# A nanobody at the helices and loops of a LamD-like protein

The surface this nanobody covers on its target, a LamD-like protein from Caudoviricetes, consists of two short loops and the helices beside them. It mixes hydrophobic side chains with charges of both signs.

Target sequence: MRQNNPDTAALLPSRRSSIAATVRAEISRADARQAVVAEHLHISQSALSKRLKGNVRFTAEELVSIAELLGIQPAVLLGDDRASA

Starting nanobody: QVKLQQSGGGLVQPGGSLRLSCAASESILRARIAGWYRQAPGNQRELVATIFGTGFTQYADSVKGRFTISRDNAKNTVYLQMNNLEPGDTAVYYCNLRRYSRGGDKYRYWGQGTQVTVSS

Predicted starting complex, target first:
């Protein structure tokens, strides 16, 4: 008798979680400080942290602003490898 | 391929100033991010300053207000103006240029390093 593990479903990436992980990766690749990213977005570091953890959704405007700062296409943050520039 | 040539280091007394230069062999207009890093003996290399393609900058807390990063695209050169130097600024300084290629790859190019020594 095999039980389904409901915690496994909770660990599957959601779209919000996947975007957050990609944003974290691109910030890290740029050696950009979270304080500077937060300043660029005009939000607090705490507010940015919630978004990076996937607890709060990035707005489309926020993602475009991050992409502009880092010199990448916004679609890269949505997981589109073909849009990497 | 990008080659980076550094100049401008040396020995200076505390309170003095130096300007580091980092000349790129290709146009830096394609660079997304340029920066300066430093490494003192026995330490890990640390970020000193960054200039992003938008012109936005960041600095390590220890140098903020004393150091200024800038770029001159016409000369393909990135600068680090270092004022009010302290002995703790003694390190080998490296410039770094990042180009982001299509396909998700990220390329980093490093200069050869230049010694800055601040000693009384």
């Amino acid at each position: 008798m095999r039980q389904n593990n409901p915690d496994t479903a909770a660990l599957l990436p959601s779209r919000r979680s996947s975007i957050a992980a990609t944003v974290r990766a691109e910030i890290s690749r740029a050696d950009a400080r979270q304080a500077v990213v937060a300043e660029h977005l005009h939000i607090s570091q705490s507010a940015l942290s919630k978004r990076l953890k996937g607890n709060v959704r990035f707005t489309a405007e926020e993602l475009v602003s991050i992409a502009e700062l880092l010199g990448i296409q916004p679609a890269v943050l949505l997981g589109d490898d073909r849009a990497s520039a | 391929q990008v080659k980076l040539q550094q100049s401008g280091g040396g020995l200076v007394q505390p309170g003095g100033s130096l300007r580091l230069s980092c000349a790129a062999s290709e146009s830096i207009l394609r660079a997304r991010i340029a920066g300066w890093y430093r490494q003192a003996p026995g330490n890990q290399r640390e970020l000193v300053a960054t200039i992003f393609g938008t012109g936005f900058t960041q600095y390590a807390d220890s140098v903020k207000g004393r150091f200024t990063i800038s770029r001159d695209n016409a000369k393909n050169t990135v600068y680090l103006q270092m004022n009010n130097l302290e002995p703790g600024d003694t390190a080998v300084y490296y410039c770094n240029l990042r180009r982001y290629s299509r396909g998700g790859d990220k390329y980093r190019y490093w200069g050869q390093g230049t010694q800055v020594t601040v000693s009384s």

On the target, one loop runs from Asp31 to Arg33, with Arg29, Ala30 and Val36 on the flanking helices. The other, Gly71 to Gln73, follows a helix ending in Glu68, Leu69 and Leu70. Numbering is sequential along each chain, with no antibody scheme applied. All structures and binding effects here are computed, and none is measured. Each design modifies the running best, initially the starting nanobody, and every substitution is in the binder.

## Around the target's Asp31 loop

The first design makes Arg98Asn and Ser101Asn in CDR3. Binder Arg98 lies against target Ala30 and forms a salt bridge with Asp31, while Ser101 has no steady partner. The binder bearing both is predicted to engage the target about as tightly as the running best does, and neither is kept. The asparagines only graze the target, but binder Phe52 gains contact with target Val36. The salt bridge seems dispensable here, perhaps because Asp31 also has binder Tyr37 and Arg108 as partners.

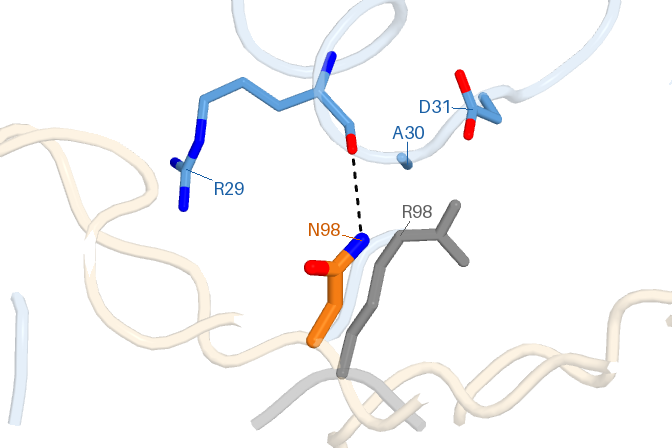
Arg98Asn beside target Arg29, Ala30 and Asp31, with the old side chain gray, the new one orange and target residues blue. Only one of the repeated predictions is pictured each time, with dashes for its possible hydrogen bonds; the discussion ignores those that don't recur across predictions.

Next come Gln58Glu and Arg98Met. Binder Gln58, in CDR2, hydrogen bonds to the target backbone at Asp31 and Arg33 and rests against Val36, while Arg98 pairs with the same loop. The substitutions render the modelled binder far less sticky toward the target. No reliable binding pose emerges. Glutamate cannot donate a hydrogen bond as glutamine does, and it brings negative charge toward target Asp31, though the methionine may share the blame.

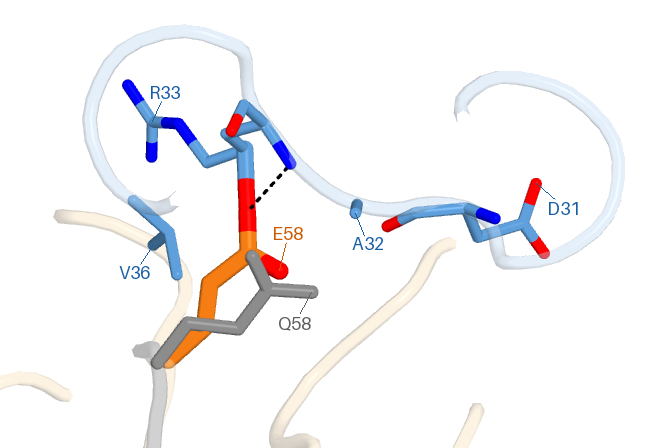
Gln58Glu with target Asp31, Ala32, Arg33 and Val36.

## CDR3 and the margins of the site

The third design combines Phe56Gly, Gln58Phe, Ser101Trp and Arg102Val. Binder Phe56 covers target Val36, Glu39, His40 and Leu69, and Gln58 holds the loop backbone. Ser101 is free, and Arg102 brushes the target's C-terminus. The predicted hold is far looser. The binder cannot be placed with confidence, but removing both a hydrophobic side chain and the glutamine's hydrogen bonds plausibly undermines CDR2.

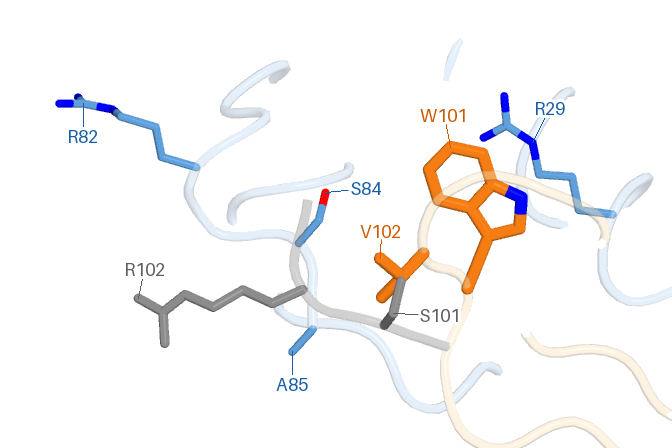
Ser101Trp and Arg102Val, laid onto the earlier design's pose, with target Arg29, Arg82, Ser84 and Ala85.

Arg32Leu, Tyr100Arg, Ser101Arg and Arg108Asp follow. Binder Arg32 touches target Gly71, Tyr100 meets target Ile72, and Arg108 pairs with target Asp31; Ser101 is unengaged. With these substitutions, the binder is expected to grip the target about the same. Leu32 and Asp108 make no lasting contact, and Arg101 skims target Ser84. Arg100 forms salt bridges with target Glu26 and Asp81 but sits near the like charge of Arg29, so gains and losses may cancel.

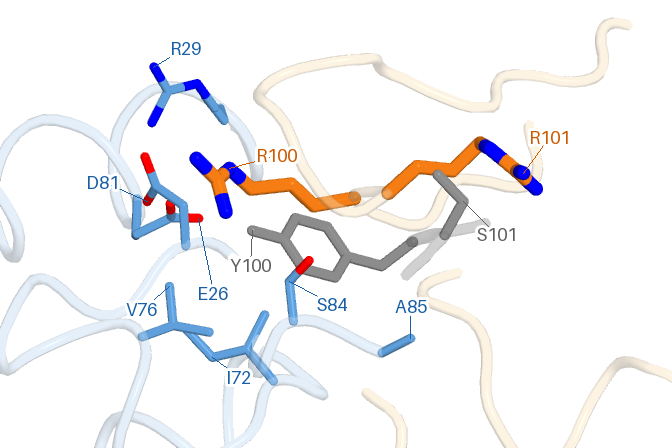
Tyr100Arg and Ser101Arg with target Glu26, Arg29, Ile72, Asp81 and Ser84.

Another design makes Arg32Ser, Gly103Ala, Gly104Ser and Arg108Glu. The arginines contact target Gly71 and Asp31 as before, and of the glycines only Gly103 grazes the target, at Ser84. This binder is predicted to engage about as tightly as the running best, which remains the starting nanobody. Both arginine contacts go and the pose shifts, bringing binder Thr54 against target His40 and binder Arg102 against target Asp81. Neither replaced arginine appears essential.

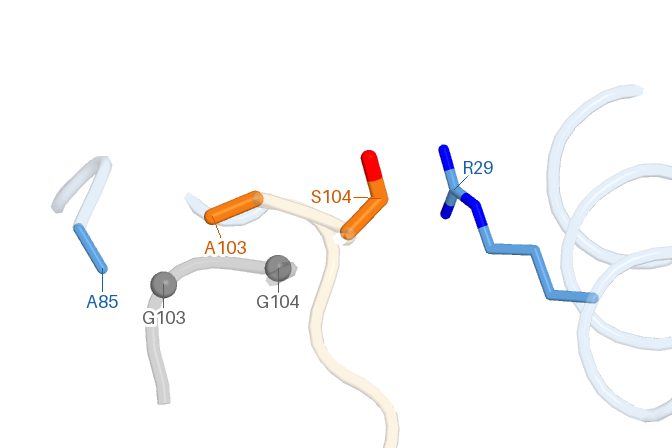
Gly103Ala and Gly104Ser near target Arg29 and Ala85, with the old binder laid onto the new pose.

## CDR2 and the target's Leu69 helix

The sixth design carries Ala31Pro, Phe56Val, Gly104Asn and Lys106Phe. Binder Ala31 and Gly104 have no steady partners, Phe56 spans target Val36, Glu39, His40 and Leu69, and Lys106 lies along target Arg29. Together the substitutions make the binder stickier in the prediction, and all four enter the running best. Val56 keeps only the Leu69 contact, Pro31 stays clear, and Asn104 lightly touches target Arg29, Val76 and Ser84. Phe106 puts an aromatic ring in place of a positive charge beside Arg29, a plausible benefit that this design does not isolate.

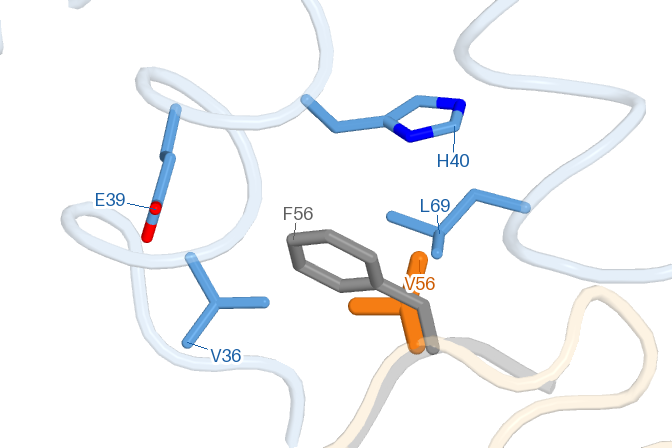
Phe56Val with target Val36, Glu39, His40 and Leu69.

Onto that background go Ile33Val, Thr54Lys, Gln58Val and Arg102Tyr. Binder Ile33 contacts target Ala30, Thr54 contacts target Glu68, Gln58 bonds to the loop backbone, and Arg102 skims the target's tail. The resulting binder is computed to engage far less tightly than the running best. In a shifted pose, Val33 meets target Leu70, Lys54 stays on Glu68, Tyr102 is unengaged, and binder Gly53 gains a backbone hydrogen bond to target Leu69. Val58 reaches target Val36 but cannot reproduce the glutamine's hydrogen bonds, probably an important loss.

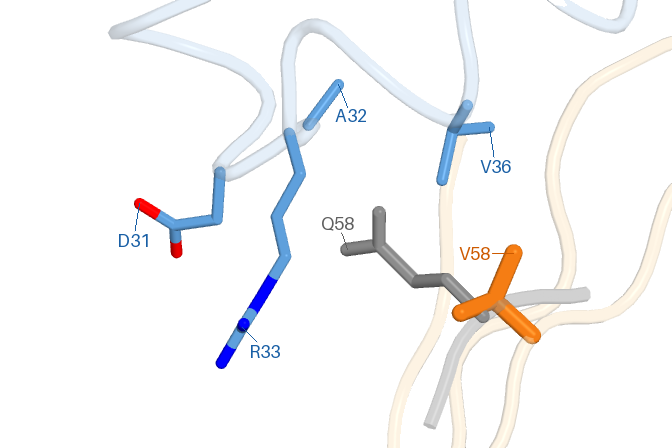
Gln58Val with target Asp31, Ala32, Arg33 and Val36.

Thr54Ser and Val56Ile alter the residues resting on target Glu68 and Leu69, respectively. The pair leaves the modelled binder less sticky. Ile56 reaches target His40 as well as Leu69, while Ser54 gives up Glu68 and merely brushes Leu69. Since position 56 gains contact, the missing threonine methyl is a reasonable suspect, although isoleucine may also fit less well.

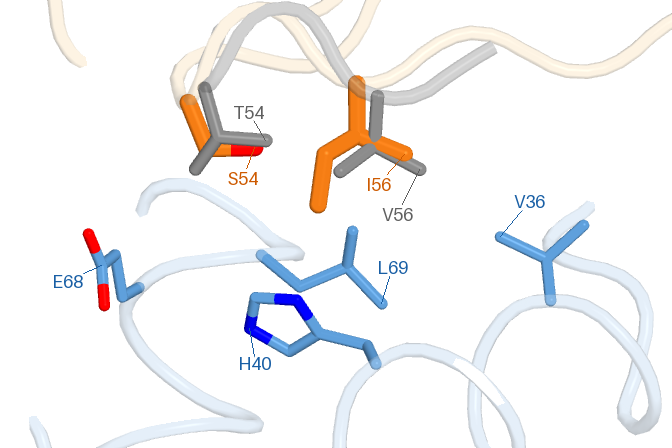
Val56Ile and Thr54Ser with target Val36, His40, Glu68 and Leu69.

The ninth design pairs Phe52Leu with Asn104Glu. Binder Phe52 sits against target Ala32 and Leu69, and Asn104 grazes target Arg29, Val76 and Ser84. The computed effect is a looser hold. Leu52 retains both partners, Glu104 has none, and binder Arg98 loses a hydrogen bond to the backbone of target Ala30. Meanwhile binder Gly53 bonds to target Leu69 and Gln58 gains target Ala32, so the contacts give no clear explanation.

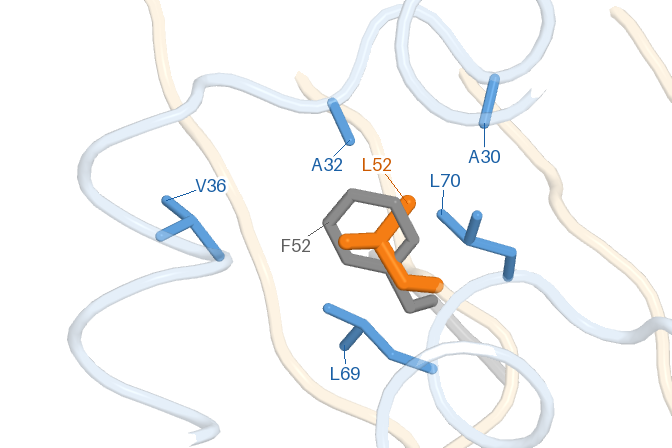
Phe52Leu with target Ala30, Ala32, Val36, Leu69 and Leu70.

## Across the target's Arg29 and Leu69 surfaces

Tyr100Gln and Phe106Ile replace two rings that lie against target Arg29, the tyrosine also touching Ile72. With them, the binder is predicted to grip about the same, and the running best stands. Gln100 keeps Ile72 and hydrogen bonds to the backbone of target Gln73, Ile106 just reaches Ile72, and binder Arg98 settles against target Ala30. These contacts may offset the lost aromatic packing.

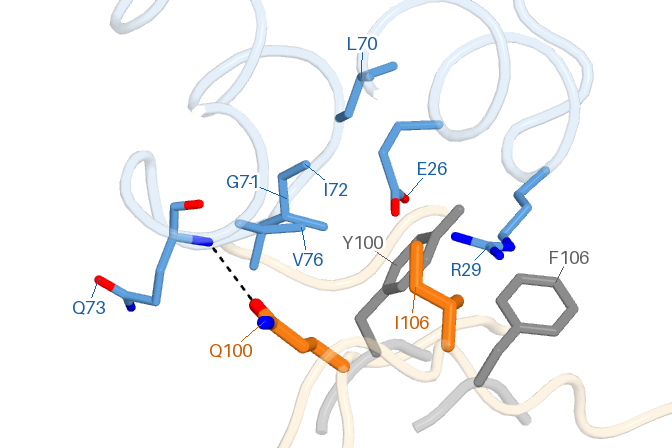
Tyr100Gln and Phe106Ile with target Arg29, Ile72, Gln73 and their neighbours.

Next are Phe52Arg, Arg98Leu, Tyr100Val and Asp105Ser. Binder Phe52 covers target Ala32 and Leu69, Arg98 bonds to target Ala30 and Asp31, Tyr100 meets target Arg29 and Ile72, and Asp105 grazes Arg29. This binder is expected to engage far less tightly than the running best. Its pose is unresolved, but a charge in the hydrophobic patch and a leucine beside Asp31 could both be costly.

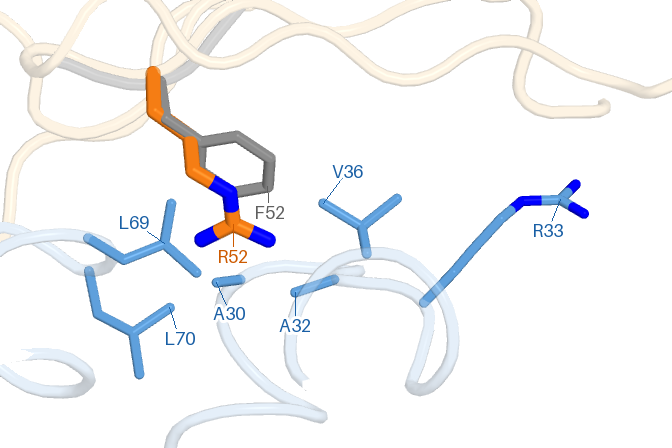
Phe52Arg, laid onto the earlier design's pose, with target Ala32, Val36, Leu69 and Leu70.

The twelfth design makes Tyr100Trp, Arg102Leu, Gly103Thr and Phe106Glu. Both original rings contact target Arg29, Arg102 skims the target's tail, and the Gly103 backbone bonds to target Ser84. The modelled binder comes out about as sticky as before, and nothing is carried forward. The tail contacts vanish and Glu106 hardly meets Arg29. Trp100 holds target Arg29 and Ile72 and bonds to the Leu70 backbone, while binder Arg98 bonds to the Arg29 backbone, perhaps compensating.

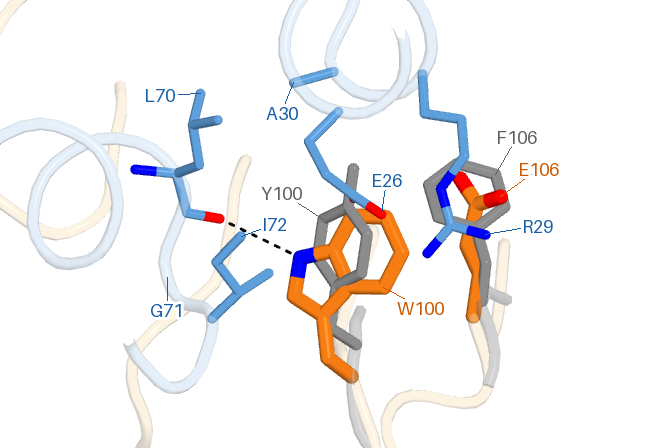
Tyr100Trp and Phe106Glu with target Glu26, Arg29, Leu70 and Ile72.

Phe52Tyr, Thr54His, Gln58Met and Asn104Arg come together. The first three original residues contact the target at Ala32 and Leu69, at Glu68, and along the Asp31 loop, respectively; Asn104 makes only glancing contacts. The predicted hold is much looser. There is no trustworthy pose to inspect, though methionine at position 58 again lacks the amide that bonds to the target backbone.

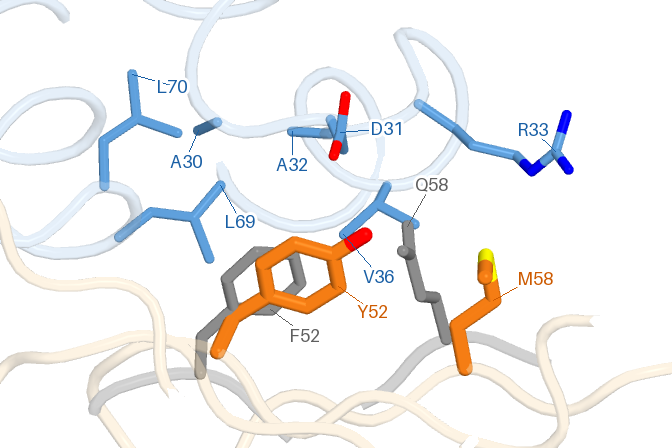
Phe52Tyr and Gln58Met with target Asp31, Ala32, Arg33, Val36 and Leu69.

Thr54His then appears with Phe106Trp, replacing residues that lean on target Glu68 and Arg29. With this pair, the binder is computed to grip worse. Trp106 stays on Arg29, but His54 scarcely touches Glu68. Binder Gly53 and Arg98 gain hydrogen bonds to the target backbone, so a poorer fit at position 54 is a plausible cause, though the larger ring may contribute.

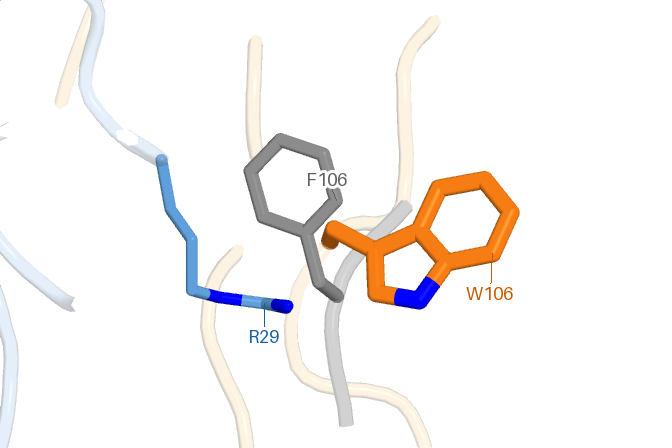
Phe106Trp beside target Arg29.

The fifteenth design makes Gly53Ala and Arg98Lys. Binder Gly53 brushes target Leu69, while Arg98 bonds to the target's Ala30 backbone and pairs with Asp31. The binder bearing them is predicted to engage more tightly, and it becomes the running best. Ala53 forms a backbone-to-backbone hydrogen bond with Leu69, and Lys98 keeps the salt bridge while lying along target Arg29 and Ala30. Binder Phe52 and Tyr100 pick up target Leu70 and Glu26, respectively. Alanine may steady CDR2, but the Leu69 bond also appears in designs predicted to be weaker, so it cannot be the whole explanation.

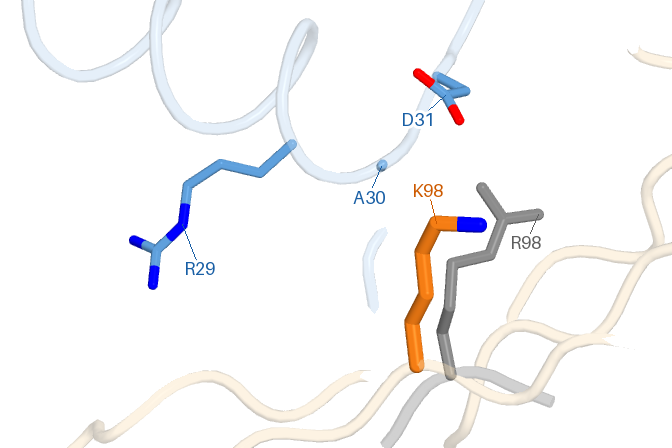
Arg98Lys with target Arg29, Ala30 and Asp31.

To this are added Phe52Leu, Thr57Ile, Arg99Phe and Arg102Asp. Binder Phe52 now covers target Ala32, Leu69 and Leu70, Thr57 grazes target Val36, and neither arginine has a steady partner. The substitutions render the modelled binder stickier, and all are kept. Leu52 retains only Leu69, Ile57 and Phe99 are unengaged, and Asp102 brushes target Gln73. Binder Tyr37 closes on target Asp31 and Gln58 on target Ala32 and Val36, while Tyr100 loses its packing against target Glu26. Better seating or reduced positive charge might help, but leucine has no clear claim to the gain, given its earlier result with Asn104Glu.

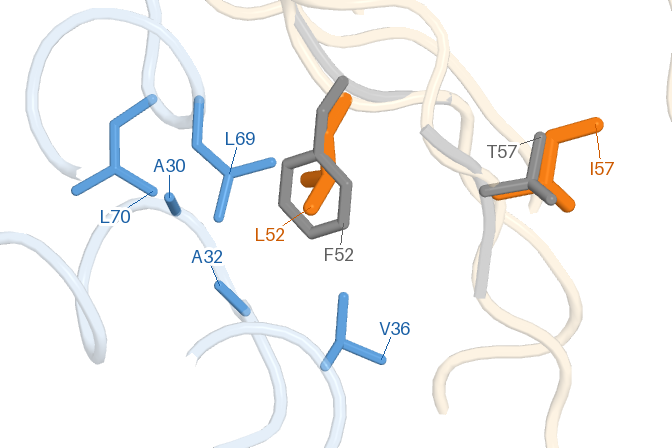
Phe52Leu and Thr57Ile with target Ala30, Ala32, Val36, Leu69 and Leu70.

## The whole interface

That last design is the best overall and is predicted to bind far better than the start. It carries Ala31Pro, Phe52Leu, Gly53Ala, Phe56Val, Thr57Ile, Arg98Lys, Arg99Phe, Arg102Asp, Gly104Asn and Lys106Phe.

Final nanobody: QVKLQQSGGGLVQPGGSLRLSCAASESILRPRIAGWYRQAPGNQRELVATILATGVIQYADSVKGRFTISRDNAKNTVYLQMNNLEPGDTAVYYCNLKFYSDGNDFYRYWGQGTQVTVSS

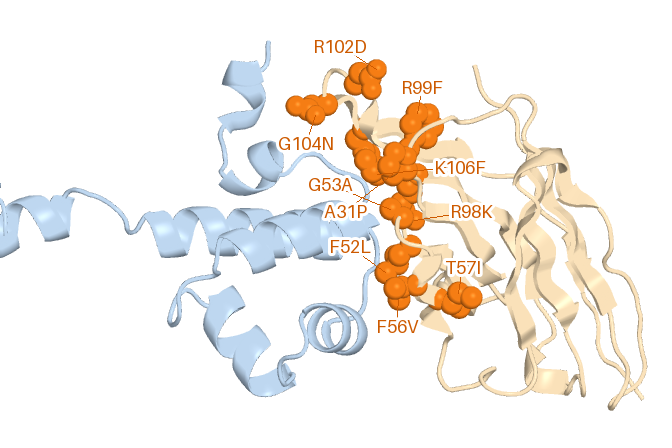
The final complex, with the target pale blue, the binder pale orange and side chains that differ from the start as orange spheres.

The predictions favor a binder that meets the target's Asp31 loop with polar groups. In the confidently modelled final interface, binder Gln58 bonds to the loop backbone, Tyr37 and Lys98 engage target Asp31, and Asp61 and the Tyr59 backbone engage target Arg33. Against target Glu68 to Leu70, they favor compact, largely hydrophobic binder side chains: Ile33, Ala53, Thr54 and Val56, with leucine or phenylalanine at 52. CDR3 is more forgiving. Tyr100 and Phe106 suit the surface around target Arg29, and Asn104 rests on target Val76, but several alternatives at 100 and 106 fare similarly.

The predictions argue most strongly against replacing binder Gln58, since every design that does so fares far worse. They also disfavor replacing Thr54, putting arginine or tyrosine at 52, and putting methionine or leucine at 98. Each of these substitutions comes with others, so the warnings are inferences from combinations.